Substitutions in a minibinder against a Bacillus NIL domain-containing protein

The binder covers an exposed strand on its target, a NIL domain-containing protein from Bacillus, along with the neighbouring strands, helices and loops. Every structure and every effect on binding described here comes from computation, not experiment.

Target sequence: MSVIREICNKVAVMEGGRIVEQGSVFDVFAKPQTEIAQNFVRTVIHDEIPQSYISQAEGNPIIWKINFIGANSGKPLLSTVAKRFDVDLNVLSANISEIQETPFGNLIIEVTGEKSEIRKAFDYIQAENILVQEVRIHE

Starting binder: PRRARVLLLDGDPNLERIERVLERHGLEVLSHEWRTDDDGDSYLTITFAPADRSPDDPRAVMRVRVDPDGVPRPPSDDGLDALLDFLFAR

Modelled complex:
Amino acid sequence: MSVIREICNKVAVMEGGRIVEQGSVFDVFAKPQTEIAQNFVRTVIHDEIPQSYISQAEGNPIIWKINFIGANSGKPLLSTVAKRFDVDLNVLSANISEIQETPFGNLIIEVTGEKSEIRKAFDYIQAENILVQEVRIHE
Amino acid sequence: PRRARVLLLDGDPNLERIERVLERHGLEVLSHEWRTDDDGDSYLTITFAPADRSPDDPRAVMRVRVDPDGVPRPPSDDGLDALLDFLFAR
Repeated sequence: MSVIREICNKVAVMEGGRIVEQGSVFDVFAKPQTEIAQNFVRTVIHDEIPQSYISQAEGNPIIWKINFIGANSGKPLLSTVAKRFDVDLNVLSANISEIQETPFGNLIIEVTGEKSEIRKAFDYIQAENILVQEVRIHE
Repeated sequence: PRRARVLLLDGDPNLERIERVLERHGLEVLSHEWRTDDDGDSYLTITFAPADRSPDDPRAVMRVRVDPDGVPRPPSDDGLDALLDFLFAR
């Protein structure tokens, strides 16, 4: 079973008493390089769309999965996006934890609006160096 | 394994703390559930929504680890405030 060890400003993913990957919290959680680290990050990030939403959803809404590492003290993400683009954002789920006093987690957001506005909003979020991906409930 | 022991503590300081933080941000706890996953990690699942919501507005789920032994750890009040400001501030 893999575990994480905290060493100063770094973390290490360990398996069988050996370090298999290490780096900053951001690098290990945002860009895991080894399959072991990727699997570990997947198990601690609960990014499943809530089943209650799936059972009630109509059509095939656009869903964003956003991963955040650390507090962003700049502009508020959702209100800034809603002011700049003609989209509606609905937070379905938030998973919050902490690593080395750094808040860490993910968001699942339903996005509605014109496709071109949704694309612009998505690109804006990526340009802010925020990990975002678009998914659908159905193909 | 037996029933989760965290439910036997003096009240529920994690729920009361989280509820107080959410209320500062205009959010209301609607329900909660303690869960233990297959790895033995315990977390508090909170269903919440804006306090001024319409009855038809969707609800969101927050999952907060309550197990102090692992990494990641339960968030501090400062971490929760920062996240909620990031998400819901105007």

The binder's third strand pairs with the target strand that runs from N90 to I99. A binder loop follows it toward target E98 and I99, and the binder's third helix lies over target F68, L77, L78 and I96. Each round alters the reference, meaning the best design so far. Residues belong to the binder unless marked as the target's.

1. Would you expect R59→P + V61→I + L87→I to help this binder engage the target? Result: Yes, it should help, and the variant becomes the reference. In the helix, I87 keeps leucine's contacts with target L78 and L107, adds target F68, and makes a backbone hydrogen bond to target L78. I61 preserves the strand pairing, while loop residue P59 only grazes the target. Isoleucine may fit the hydrophobic patch better, but the three effects cannot be separated.

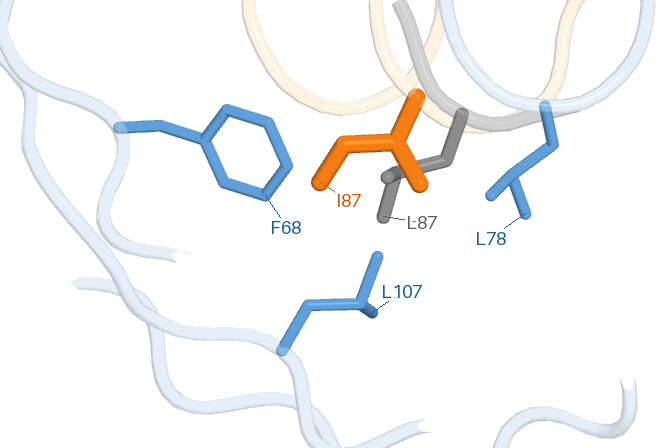
L87→I beside target F68, L78 and L107, with the old side chain gray, the new one orange and target residues blue. Only one of the repeated predictions is pictured each time, with dashes for its possible hydrogen bonds; some don't hold up in repeat predictions, and the text doesn't count them.

2. Does R65→G + P74→F + L83→A strengthen how the binder holds onto the target? Result: No, predicted binding gets weaker, so the reference stays. G65 keeps its backbone bond to target I96 but has no side chain to rest on target S97. F74, in the loop, finds no steady partner. In the helix, A83 still meets target F68 and I96 but loses target F104. Any of these could contribute.

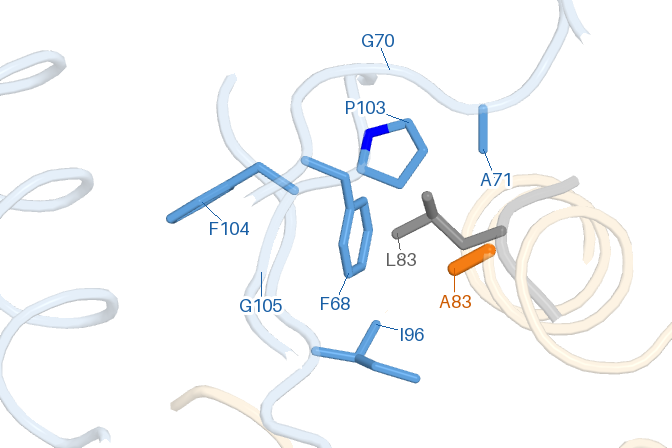
L83→A near target F68, I96 and F104.

3. Does the D56→N + D85→Y variant represent an improvement in binding to the target? Result: No, a large predicted regression, with no reliable bound arrangement, and it is dropped. In the reference, loop residue D56 only brushes target Q56, and helix residue D85 brushes target P76. Both substitutions remove a negative charge, but such light contacts do not explain the loss.

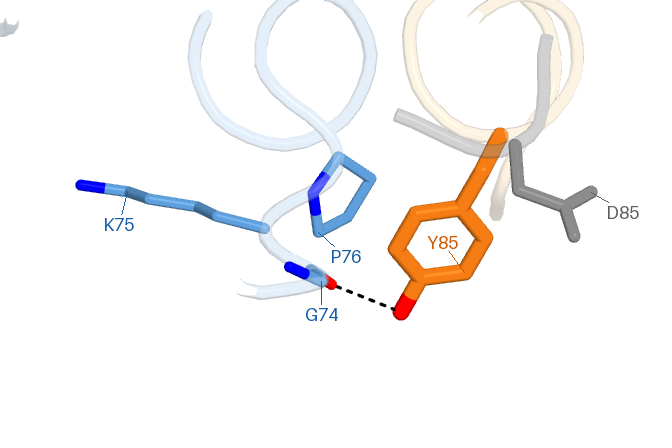
D85→Y near target K75 and P76.

4. Predict the consequence of R65→G + F86→I for target engagement. Result: Probably much weaker engagement, and the reference stands. The complex cannot be modelled with confidence. The reference's F86 ring reaches from the helix to target F68, N72, K75, L77 and I130, a spread that isoleucine may be unable to cover. Losing the R65 side chain may add to the damage.

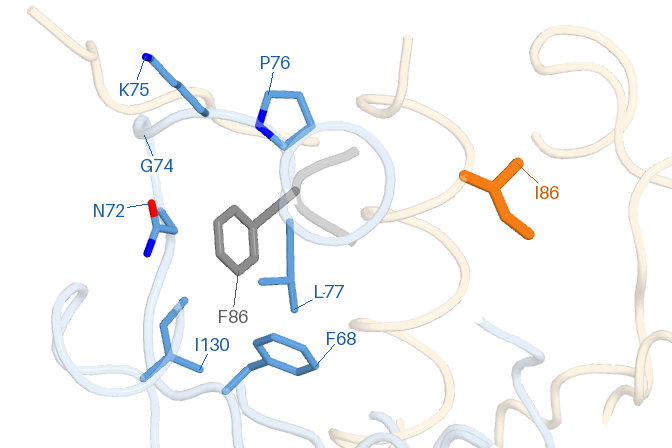
F86→I, laid onto the reference pose, near target F68, L77 and I130.

5. A60→G + F86→N: keep or toss, binding-wise? Result: Toss; predicted binding worsens sharply, with no trustworthy placement. Asparagine puts a small polar amide where the ring meets largely hydrophobic neighbours. Glycine removes the methyl group that lies against target V91 and L92, and may also loosen the binder's strand.

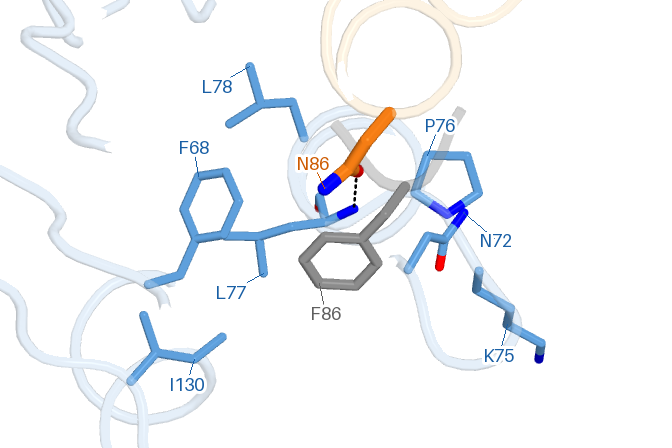
F86→N near target F68, L77 and I130.

6. Would you expect P72→K + L83→A to help this binder engage the target? Result: No, it should greatly hinder engagement, and it is discarded. No convincing complex emerges. In the reference, loop residue P72 nestles among target V44, S97, I99 and F104, a mostly nonpolar site that plausibly disfavors a flexible, charged lysine. The helix side chain at 83 shrinks too, so the cause is uncertain.

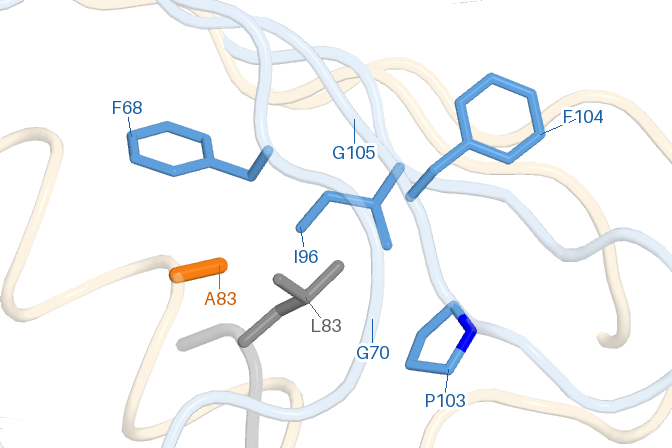
L83→A, laid onto the reference pose, near target F68, I96 and F104.

7. Does A60→M + M62→I + P72→H strengthen how the binder holds onto the target? Result: No, predicted binding gets far weaker, and the reference is retained. The binder's position becomes uncertain. Methionine adds bulk where A60 meets target V91 and L92, isoleucine branches the strand residue that touches target I96, and histidine replaces the compact proline ring. Crowding is one possible cause.

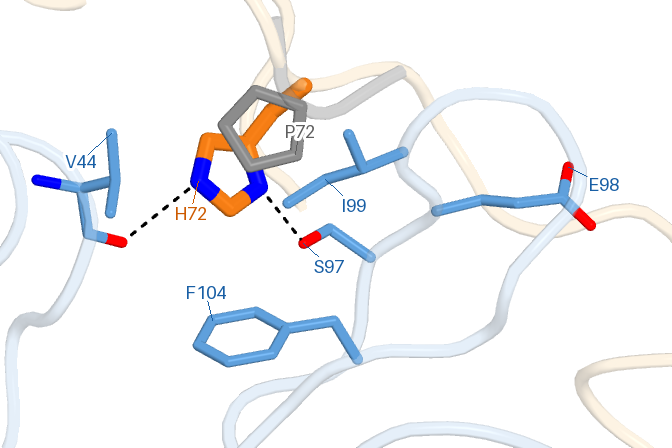
P72→H near target V44, S97, I99 and F104.

8. Does the D57→R + A89→G variant represent an improvement in binding to the target? Result: Yes, a predicted improvement, and both substitutions carry forward. Loop residue D57 has no steady partner, whereas R57 forms a salt bridge with target E110, and neighbouring P58 gains target S52. G89 gives up alanine's backbone bond to target S79 and only skims target P76. The new charge pairing is the likelier source of the gain.

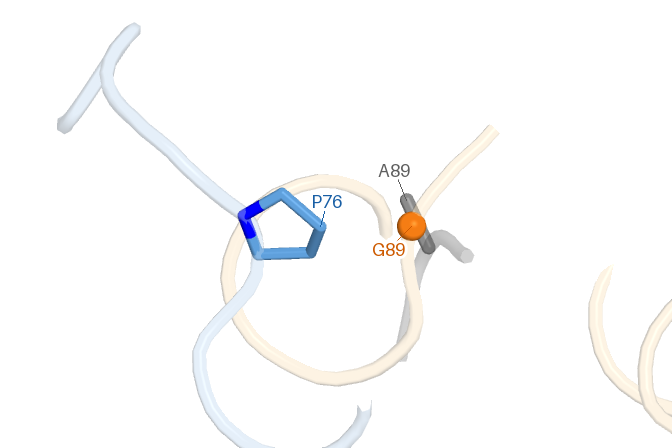
A89→G beside target P76.

9. Predict the consequence of Y43→T + M62→T + P72→M for target engagement. Result: Probably much weaker engagement, so the reference is unchanged. No dependable pose is found. Threonines shorten the strand residues that meet target H46 (Y43) and target A94 and I96 (M62). Methionine is nonpolar but lacks proline's backbone constraint, which the loop may need.

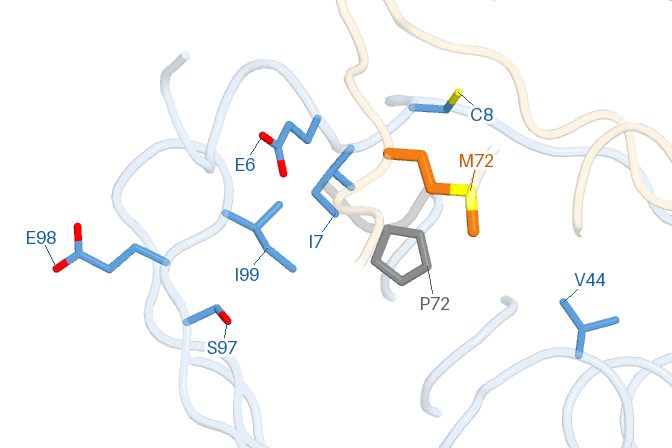
P72→M near target V44, S97 and I99.

10. F48→I + L83→S: keep or toss, binding-wise? Result: Toss; predicted binding worsens greatly, and the binder has no clear placement. Serine brings a hydroxyl to where L83 lies against target F68, I96 and P103, which may be a poor setting for a polar group. Strand residue F48 hardly reaches target V91, so its replacement might act through the binder's own fold.

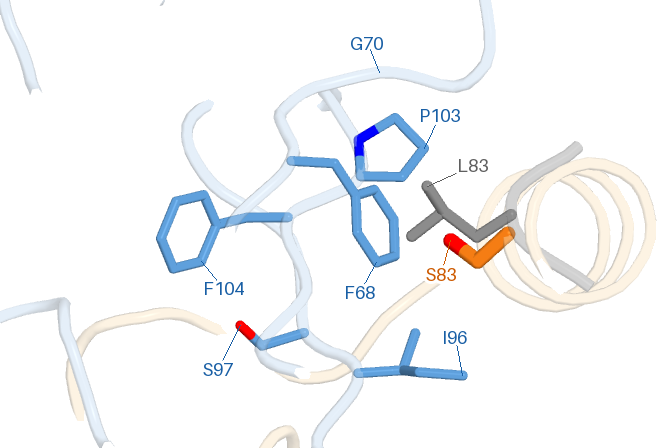
L83→S near target F68, I96 and P103.

11. Would you expect R63→N + L80→M to help this binder engage the target? Result: No, it should strongly hinder engagement, and it is set aside without a credible pose. R63 pairs through its backbone with target A94 and I96, and also hydrogen-bonds to and rests on target N95. Asparagine is shorter and less suited to strands, while methionine may fit target I96 less snugly than helix residue L80.

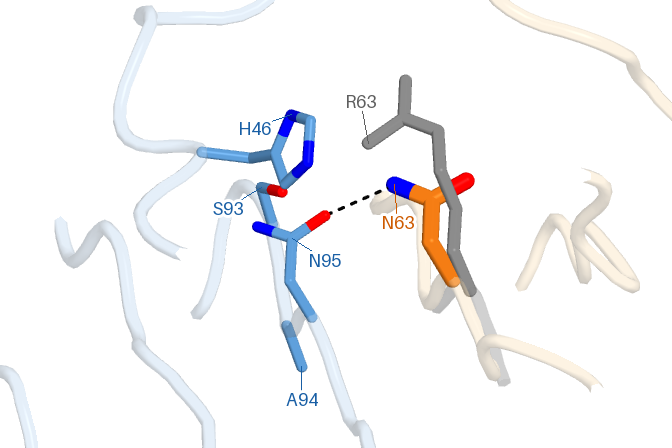
R63→N near target S93, A94 and N95.

12. Does R65→L + L80→M + G89→E strengthen how the binder holds onto the target? Result: No, predicted binding gets much weaker, and the reference holds. The binder is modelled in a different pose. Position 65 leaves target I96 and S97 for target M14, M80 has no steady partner, and E89 forms a salt bridge with target K10. These new contacts evidently do not make up for the original arrangement.

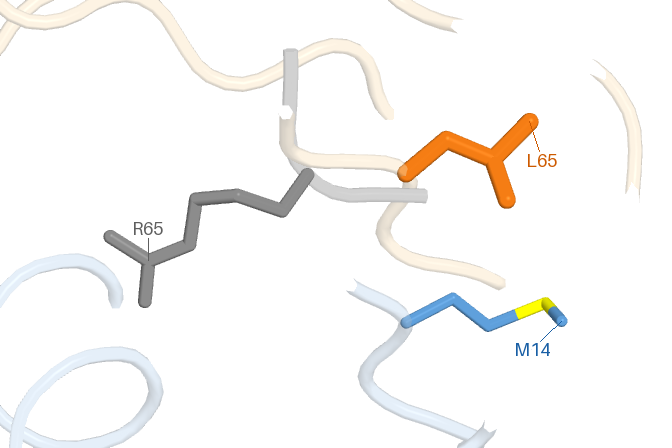
R65→L near target M14, with the old binder laid onto the new pose.

13. Does the P1→G + L83→A variant represent an improvement in binding to the target? Result: Yes, a predicted improvement, giving a new reference. Position 1 has no steady target contact before or after. A83 keeps target I96 but lets go of target F68 and P103, and F86 loses target N72, so the contacts do not explain the gain. Alanine is tolerated here, which suggests that the accompanying substitutions drive the losses in rounds 2 and 6, although the reference has since changed.

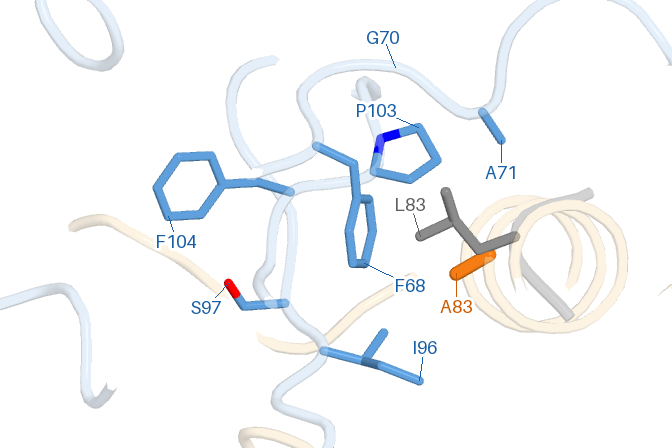
L83→A near target F68, I96 and P103.

14. Predict the consequence of M62→T + D85→N for target engagement. Result: Probably far weaker engagement, and the variant, which has no reliable pose, is rejected. Threonine shortens the nonpolar side chain that reaches target I96, and asparagine neutralizes a helix residue that only grazes target P76. Both positions also feature in earlier losses, so neither can be singled out.

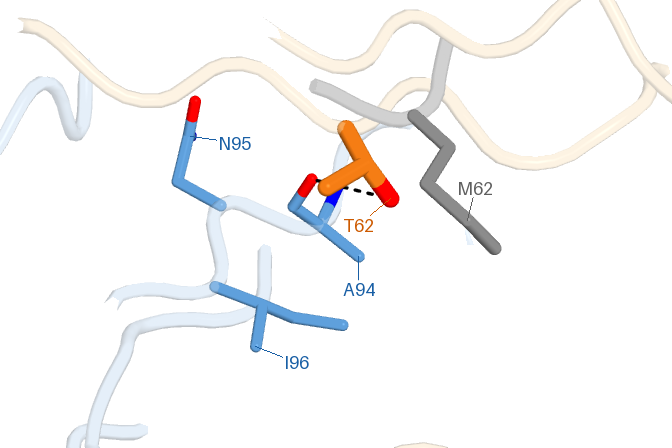
M62→T near target A94, N95 and I96.

15. P72→V + L84→F + F88→I: keep or toss, binding-wise? Result: Toss; predicted binding worsens considerably. V72 keeps target I99 and F104 but loses target V44 and S97. In the helix, F84 gains packing on target I96, and I88 trades packing on target L78 for a backbone bond to target S79. R57 loses its salt bridge and P58 leaves target S52 and Q56, suggesting that the binder sits differently.

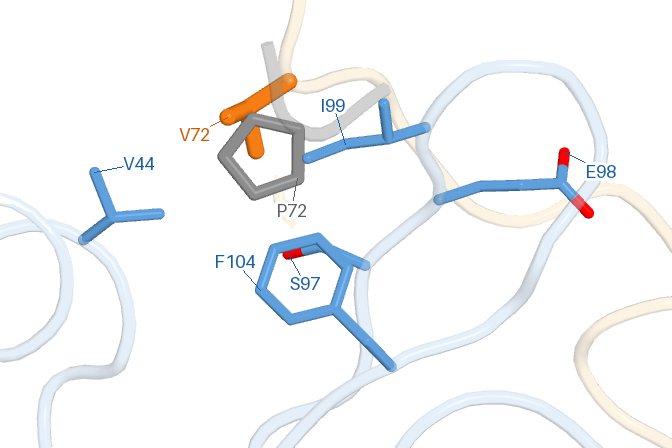
P72→V near target V44, S97, I99 and F104.

16. Would you expect R57→M + I87→E to help this binder engage the target? Result: No, it should severely hinder engagement, and the reference remains. No bound arrangement is convincing. Methionine cannot form the salt bridge with target E110, and glutamate puts a charge where I87 meets target F68, L78, I96 and L107. Burying that charge is probably costly.

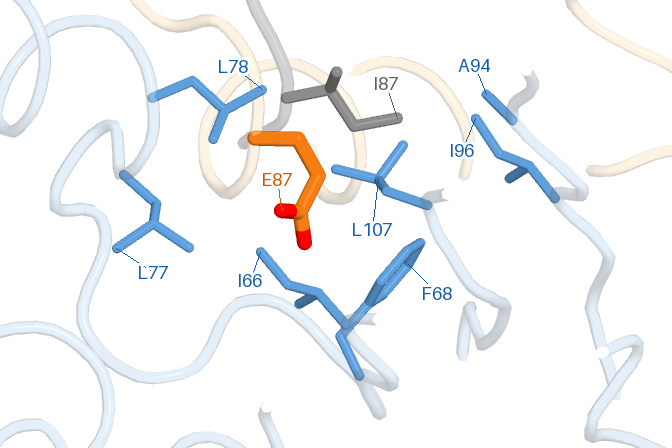
I87→E near target F68, L78, I96 and L107.

17. Does R65→W + L84→F strengthen how the binder holds onto the target? Result: No, predicted binding gets far weaker, and neither substitution is kept. The modelled placement is unreliable. R65 pairs with target I96 and lies along target S97, while L84 only brushes target I96. Rigid aromatic rings may be hard to accommodate at either position.

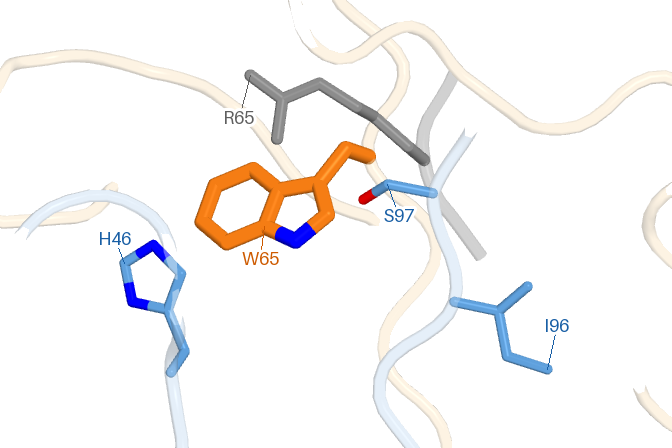
R65→W near target H46, I96 and S97.

18. Does the L84→F + I87→L variant represent an improvement in binding to the target? Result: No, a large predicted regression, leaving the reference in place. F84 packs on target I96, but M62 and position 87 both lose that contact. L87 also loses its packing on target L78, though their backbone bond survives, and the R57 salt bridge disappears. The ring may displace its neighbours, but the return to leucine could matter too.

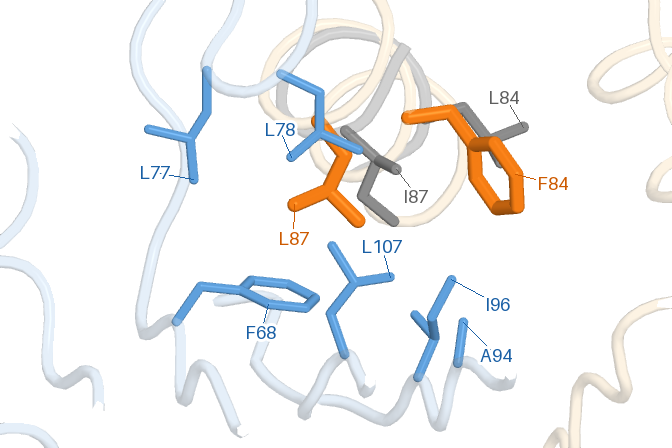
I87→L and L84→F near target F68, L78, I96 and L107.

19. Predict the consequence of V64→I + G79→S for target engagement. Result: Probably stronger engagement, and the variant becomes the reference. The extra carbon of strand residue I64 turns a glancing touch on target I96 into packing, although M62 loses that contact. In the helix, binder S79 hydrogen-bonds to target E98 and rests against it and target P103, both of which glycine only grazes. Either small addition could help by filling a gap.

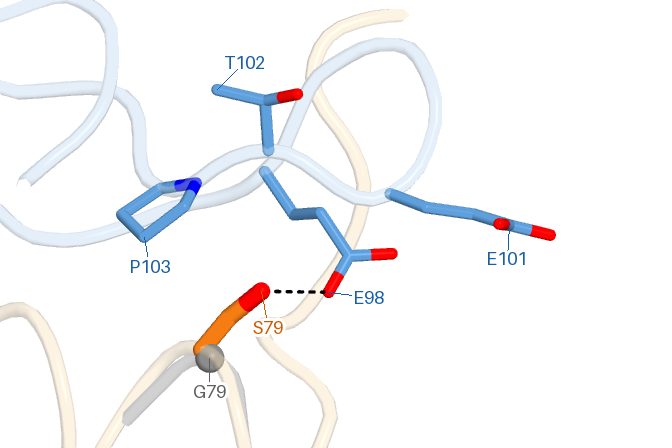
G79→S near target E98 and P103.

The round 19 design is the best overall, with a confidently modelled interface and predicted binding far better than the start's. It carries P1→G + D57→R + R59→P + V61→I + V64→I + G79→S + L83→A + L87→I + A89→G.

Final binder: GRRARVLLLDGDPNLERIERVLERHGLEVLSHEWRTDDDGDSYLTITFAPADRSPDRPPAIMRIRVDPDGVPRPPSDDSLDAALDFIFGR

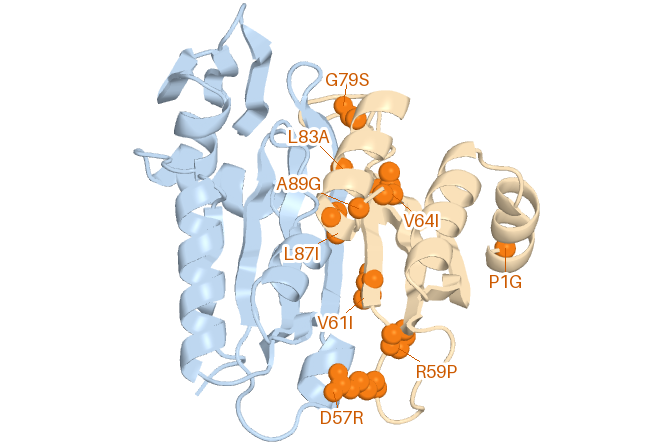
The whole final complex, with the target pale blue, the binder pale orange and side chains that differ from the start as orange spheres.

The predictions favor a binder that pairs its backbone with the target's exposed strand, through I61, R63 and R65 against target L92, A94 and I96, continuing with R73 and S76 against target E98. They favor aliphatic side chains around target I96 (I64, L80 and an alanine at 83), proline at 72 among target V44, I99 and F104, and an aromatic F86 with a branched I87 on the patch formed by target F68, L77, L78 and L107. Around the edges, they favor arginines at 57 and 73 opposite target E110 and E6, and a small hydrogen-bond donor at 79 for target E98.

The predictions argue against polar or charged side chains at 83, 86 and 87, phenylalanine at 84, methionine at 80, and replacing M62, R63, R65, P72 or D85. Because every round combines substitutions, these preferences are inferences rather than isolated effects.